Student: Which surface of the target, a Rieske [2Fe-2S] domain-containing protein from Paenibacillus, does this minibinder cover?

Target: MVWNLVAREGEIAPGKAKLVQVDNKQIGIFYEGNKYYAILNICPHFHAEICKGHVTGTLICHSFEEYEMRHDELVLRCPWHHWEFAMDSGKAVIPSIKQRLKIYEVKVEDGNVFVAV

Starting binder: GPETLEQKHLKVYEKIKGMPEKEKIDFAYEFLASPFLKKSKSEPPNEETATKFVDLLEGIAAANQ

Modelled complex:
């Protein structure tokens, strides 16, 4: 695991990832809700570019009769088949989907954004 | 055996698959506004919630095909 400089603080606007190459991996760096996220740019379903998808709030289904929209839990929506994954854990929203996004640790140090790869 | 939550959502999806996106959203509005749903923490449905409901259904359908 090595820390890689990927951006300056403030360089990345909400809503659109900065795509960076680290070794043989393309990683999207997001800035949302005053947090940074680093996500491998491969959807586990059919290898779509997941980081070109949309960041949205989460529709939580408590039961077939009860739905709640939450904006404090962000998901990344795959552009191909609309699978949604929690941005902090990489876990799919739909419980029967066992595939996950690959998430990398991010730190900000001296005005710079680093990703552990 | 008992019908799962996912199977129930697949049945809802079957009612709207093939519809134009606008019609799917309109259906989601009506479904989410139904008096038979629990309203414990929910606000009245809006376009965002309706859109996300269609996304949920389409995601479940894709996971089963």
């Amino acid at each position: 695991m090595v820390w890689n400089l990927v951006a300056r603080e403030g360089e990345i606007a909400p809503g659109k990832a900065k795509l960076v190459q680290v070794d043989n991996k393309q990683i999207g760096i997001f800035y949302e809700g005053n947090k940074y996220y680093a996500i491998l740019n491969i959807c586990p379903h059919f290898h779509a570019e997941i980081c070109k998808g949309h960041v949205t709030g989460t529709l939580i289904c408590h039961s077939f009769e009860e739905y709640e929209m939450r904006h404090d839990e962000l998901v990344l929506r795959c552009p191909w088949h609309h699978w949604e994954f929690a941005m902090d854990s990489g876990k799919a929203v739909i419980p029967s989907i066992k595939q996950r996004l690959k998430i990398y640790e991010v730190k900000v140090e001296d005005g710079n954004v680093f990703v552990a790869v | 055996g008992p019908e799962t939550l996912e199977q129930k959502h697949l049945k809802v999806y079957e009612k709207i698959k093939g519809m134009p996106e606008k019609e799917k959203i309109d259906f989601a509005y009506e479904f989410l506004a139904s008096p038979f749903l629990k309203k414990s923490k929910s606000e009245p449905p809006n376009e965002e919630t309706a859109t996300k409901f269609v996304d949920l259904l389409e995601g479940i359908a894709a996971a089963n095909q």

Tutor: It covers strands and loops running from target Thr56 to His71, plus patches around Trp83 and Ile94, using three helices and a loop. All structures and binding changes here come from computation, not measurement.

Student: Is the variant with L5F and L32P worth synthesizing for tighter binding?

Tutor: No, it is predicted to bind far worse. Binder Leu5 in helix 1 packs on target Cys61 and Phe64, and binder Leu32 in helix 2 on target Tyr67. The variant has no reliable pose. Proline may disrupt the helix, but the substitutions cannot be judged separately here.

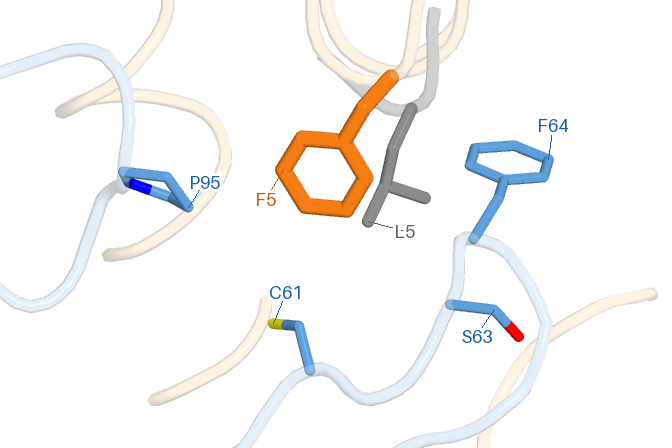
Close-up of L5F near target Cys61, Phe64 and Pro95, with the old side chain gray, the new one orange and target residues blue. The close-ups each come from a single predicted structure, whose polar contacts are dashed; a bond that most other predictions lack is treated as absent in the text.

Student: Could L37P with G59S cost the binder some grip?

Tutor: Yes, the predicted grip loosens. In the binder's loop, proline loses Leu37's packing on target Glu65 and Tyr67, and neighboring Lys38 loses its backbone hydrogen bond to target Glu65. In helix 3, serine trades Gly59's bond to target Trp83 for one to the His82 backbone. Either substitution could be responsible.

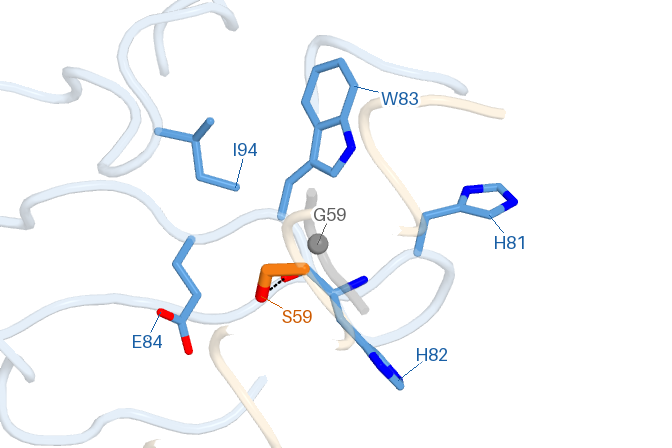
Close-up of G59S near target His82, Trp83 and Glu84.

Student: Would L37K be considered affinity-maturing?

Tutor: No, predicted affinity stays flat. Lysine also gives up the leucine's packing, and binder Lys38 again loses its backbone bond, while binder Phe31 gains contact with target Glu65. The lost contacts seem dispensable.

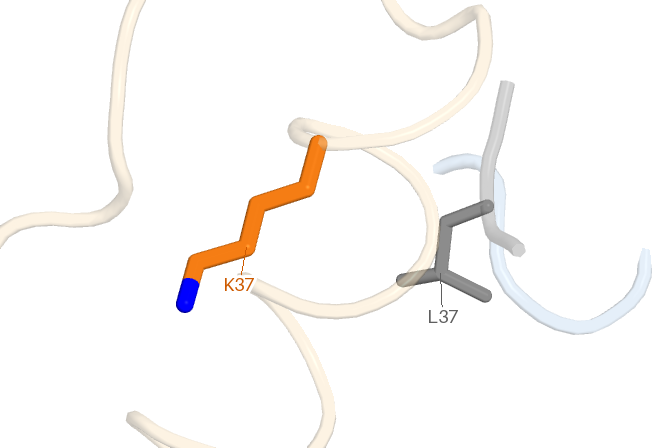
Close-up of L37K, with the old binder laid onto the new pose and no target residue near enough to draw.

Student: Is H9F worth making?

Tutor: Probably not; computed binding looks unchanged. Binder His9 in helix 1 packs on target Phe64 and Tyr67 and hydrogen-bonds to the tyrosine. Phenylalanine drops the bond but keeps the packing and reaches target Cys61, so either ring appears to serve.

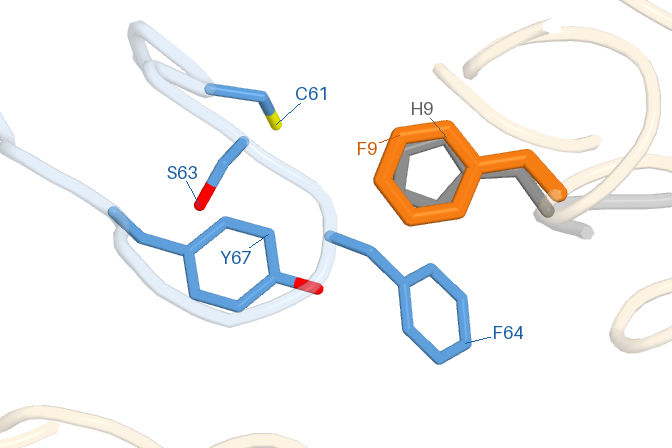
Close-up of H9F near target Cys61, Phe64 and Tyr67.

Student: Could I60V weaken the hold?

Tutor: No, the modelled hold stays as before. Valine is smaller, but it still packs against target Ile94 from helix 3, as isoleucine does.

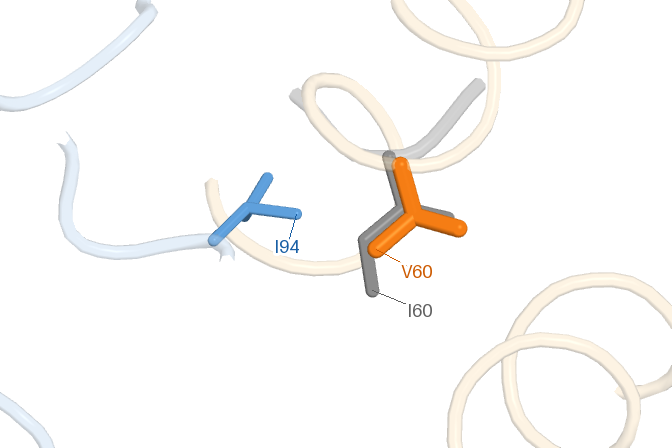
Close-up of I60V near target Ile94.

Student: Would A33N with E43Q mature affinity?

Tutor: No, predicted affinity is about level. Neither binder position, 33 in helix 2 or 43 in the loop, touches the target consistently before or after.

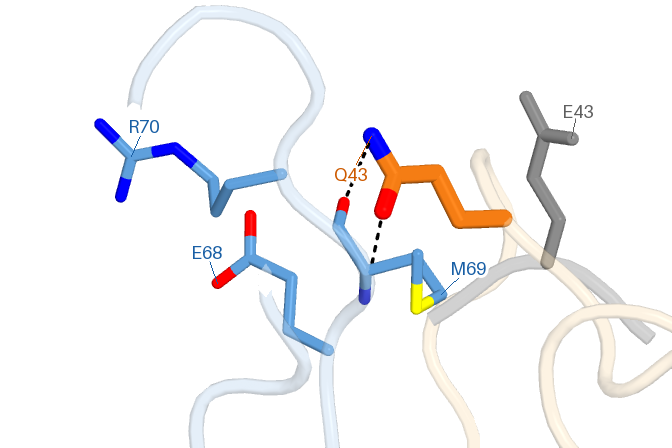
Close-up of E43Q near target Glu68, Met69 and Arg70.

Student: Does F53V merit synthesis?

Tutor: Probably not; expected binding is similar. Binder Phe53 in helix 3 packs on target Leu59 and Tyr67, whereas valine only grazes Leu59. Binder Leu56 now packs on that leucine, perhaps compensating.

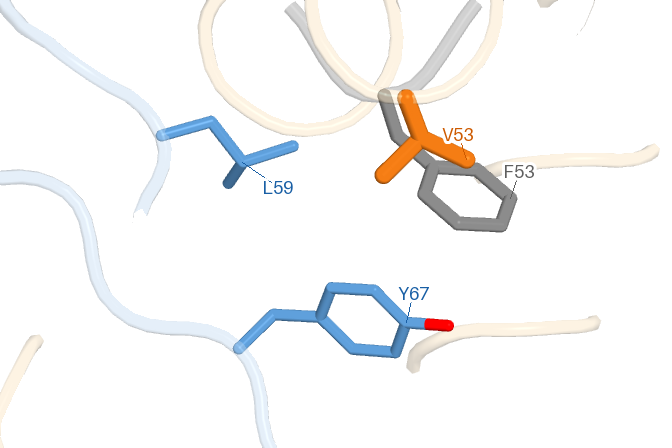
Close-up of F53V near target Leu59 and Tyr67.

Student: Could F36M cost any grip?

Tutor: No, the computed grip holds. At this loop position, phenylalanine and methionine both merely brush target Glu65.

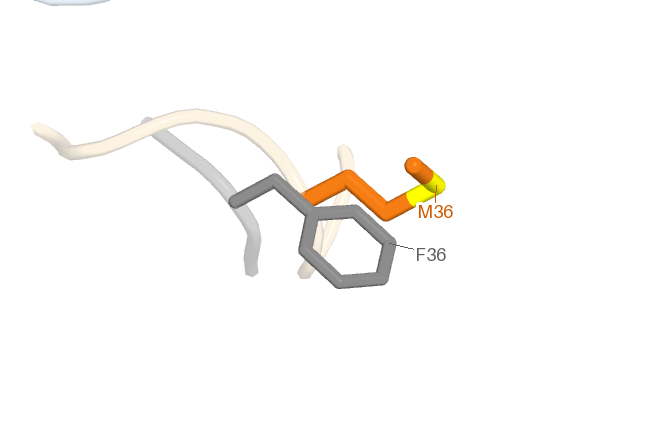
Close-up of F36M, with no target residue near enough to draw.

Student: Is F31L an affinity-maturing change?

Tutor: No, it erodes predicted affinity. Binder Phe31 in helix 2 packs on target Phe64 and Tyr67, and leucine keeps neither contact. Binder Lys38's backbone bond also goes, but L37K tolerates that, so the lost aromatic packing is the likelier cause.

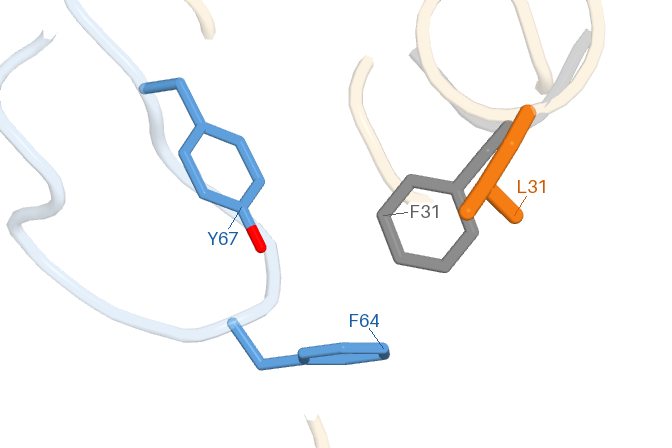
Close-up of F31L near target Phe64 and Tyr67.

Student: Is L5F worth synthesizing alone?

Tutor: No, it is predicted to bind worse. Phenylalanine keeps the leucine's contact with target Cys61 but loses Phe64, suggesting the ring fits poorly. The drop is smaller than with L32P included, so the proline probably adds its own harm.

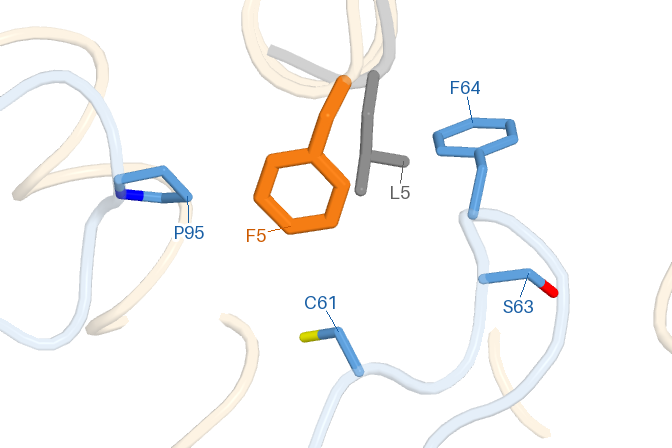
Close-up of L5F near target Cys61, Ser63 and Phe64.

Student: Could E6L with K38A loosen the grip?

Tutor: Yes, the modelled grip loosens. Leucine in helix 1 cannot make Glu6's hydrogen bond to target Ser96. Alanine in the loop loses Lys38's packing on target Glu66 and backbone bond to Glu65. Contacts with target Tyr67 and Trp83 also thin out, and the blame cannot be divided.

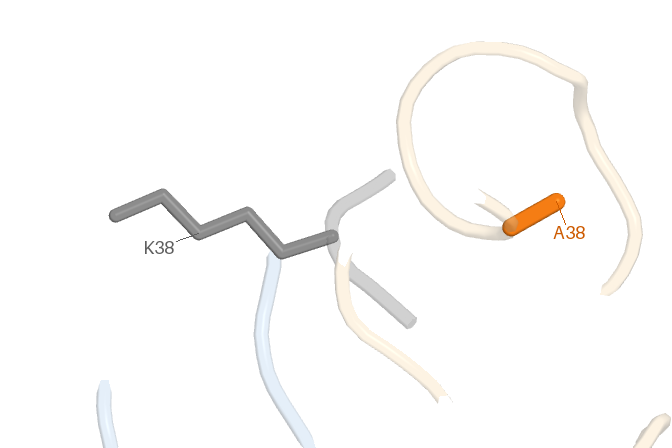
Close-up of K38A, with the old binder laid onto the new pose and no target residue near enough to draw.

Student: Would A63V mature affinity?

Tutor: No, computed affinity stays flat. Binder Ala63, late in helix 3, packs on target Trp83 and Ile97. Valine keeps only Ile97, which apparently suffices.

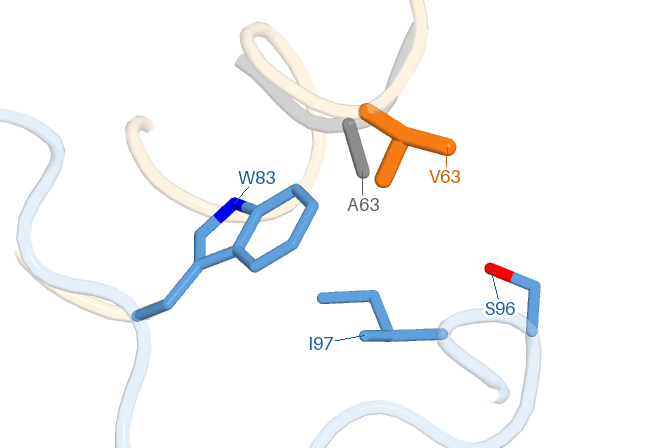
Close-up of A63V near target Trp83 and Ile97.

Student: Is E43T worth making?

Tutor: Yes, it is predicted to bind better, and it replaces the starting design as the incumbent. Where binder Glu43 has no stable contact, threonine pairs backbone to backbone with target Tyr67, hydrogen-bonds to the Met69 backbone and packs on Glu68 and Met69. Threonine favors extended conformations, which may settle the loop along this strand. Removing the charge seems insufficient, since the variant containing E43Q gains nothing.

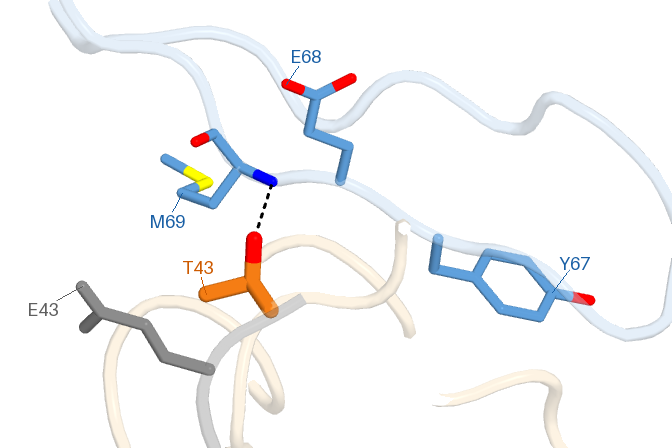
Close-up of E43T near target Tyr67, Glu68 and Met69.

Student: Could K52L cost this incumbent some grip?

Tutor: Yes, the predicted grip slackens. From helix 3, binder Lys52 hydrogen-bonds to target Thr56 and the Gly57 backbone, forms a salt bridge with Glu84 and packs on Leu59 and Met69. Leucine keeps the packing but none of the polar bonds, so the charged tip probably matters.

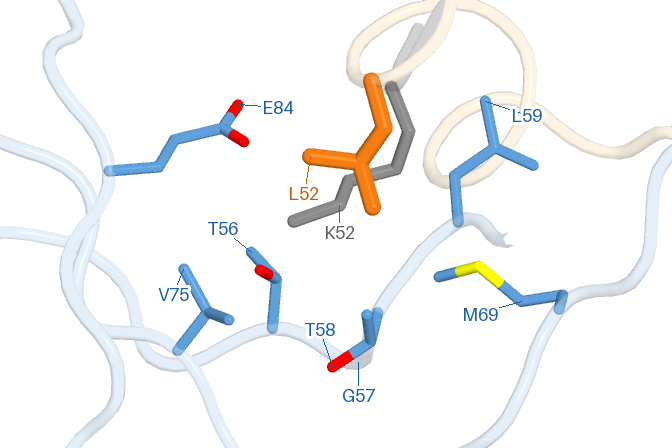
Close-up of K52L near target Thr56, Gly57, Leu59, Met69 and Glu84.

Student: Would F53Y with A63Q count as affinity-maturing?

Tutor: No, predicted affinity falls sharply. Tyrosine keeps Phe53's contact with target Leu59 but loses Tyr67, while glutamine keeps Ala63's packing and adds a hydrogen bond to target Ser96. Binder His9 loses its bond to target Tyr67, and binder Phe31 its packing there. The added hydroxyl may disturb that aromatic cluster, though neither substitution is isolated.

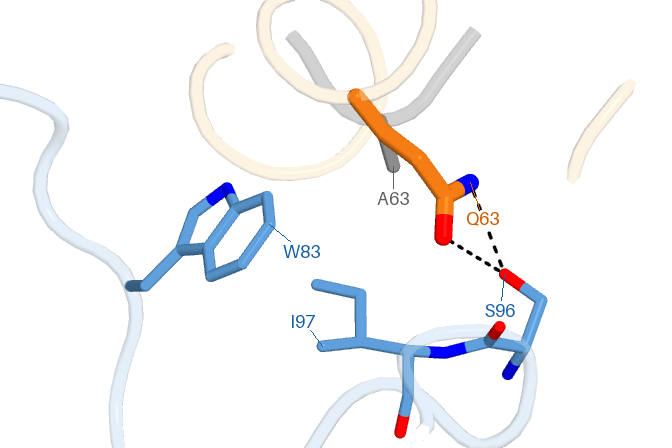
Close-up of A63Q near target Trp83, Ser96 and Ile97.

Student: Does T49I with L56I merit synthesis?

Tutor: Yes, predicted binding improves, and both substitutions join E43T in the incumbent. In helix 3, binder Thr49 only skims target Leu59 and Met69, whereas isoleucine packs on both. Binder Ile56 keeps the leucine's contact with target Ile94 and adds Leu59. Fuller coverage of this hydrophobic patch plausibly explains the pair's gain, even as binder Glu48 leaves target His71.

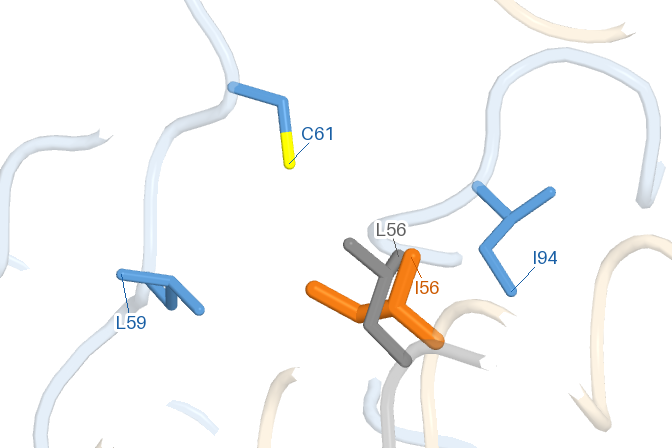
Close-up of L56I near target Leu59, Cys61 and Ile94.

Student: Could D55Y weaken the hold?

Tutor: No, the modelled hold tightens, and this variant becomes the incumbent. Binder Asp55 in helix 3 forms a salt bridge with target Arg77 and hydrogen-bonds to His82, but sits near the negative Glu84. Tyrosine gives up those bonds and packs on Arg77 and His82. A broad ring and relief from charge repulsion may outweigh the loss.

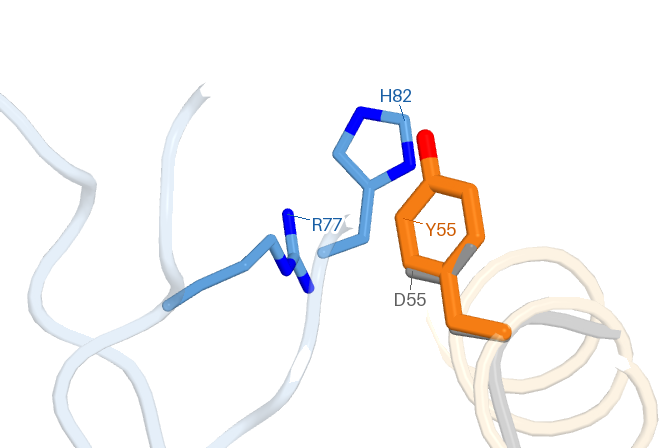
Close-up of D55Y near target Arg77 and His82.

Student: Would T43K with I56R mature affinity?

Tutor: No, computed affinity drops steeply. Lysine loses Thr43's hold on target Tyr67 and Met69. Arginine gains a salt bridge to target Glu84, a bond to the Leu59 backbone and contact with Ile94, but loses Ile56's packing on Leu59 and Cys61. Binder His9, Phe31 and Leu37 also stop packing on target Tyr67. Either substitution, or both, could be at fault.

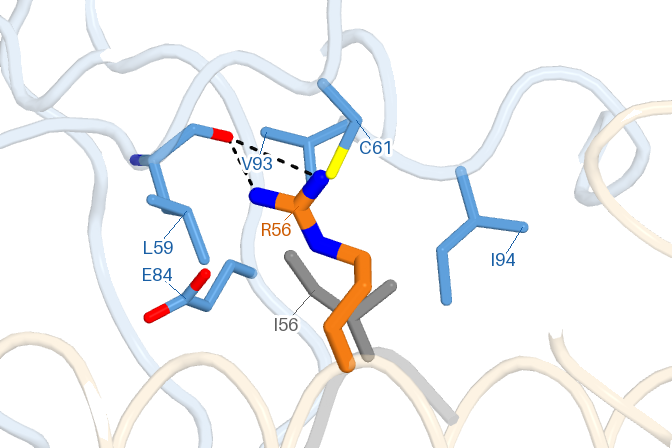
Close-up of I56R near target Leu59, Cys61, Glu84 and Ile94.

Student: Which design is best overall?

Tutor: The one carrying E43T, T49I, D55Y and L56I, predicted to bind far better than the start, with a confidently modelled interface.

Final binder: GPETLEQKHLKVYEKIKGMPEKEKIDFAYEFLASPFLKKSKSTPPNEEIATKFVYILEGIAAANQ

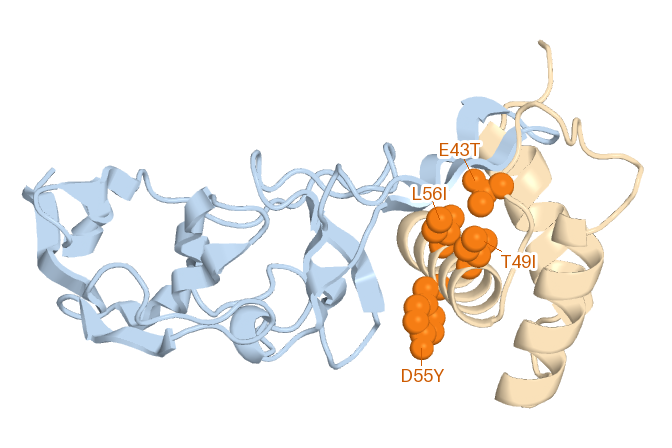
The final complex, with the target pale blue, the binder pale orange and side chains that differ from the start as orange spheres.

Student: What does this target want from a binder?

Tutor: The predictions favor nonpolar packing around target Phe64 and Tyr67, with leucine at binder position 5, phenylalanine at 31 and a ring at 9. They favor threonine at binder 43 along the target's Tyr67 to Met69 backbone, and isoleucines at 49 and 56, taken together, over target Leu59. Binder 52 does best with lysine reaching target Glu84, and 55 with tyrosine against target Arg77 and His82. Binder positions 36, 37, 53, 60 and 63 tolerate certain single substitutions.

The predictions disfavor extra bulk at binder position 5, losing the ring at 31 and losing the charge at 52. Paired results also caution against prolines at 32 and 37, long charged side chains at 43 and 56, and combining F53Y with A63Q or E6L with K38A. A new hydrogen bond or salt bridge does not appear to repay disturbed packing around target Tyr67.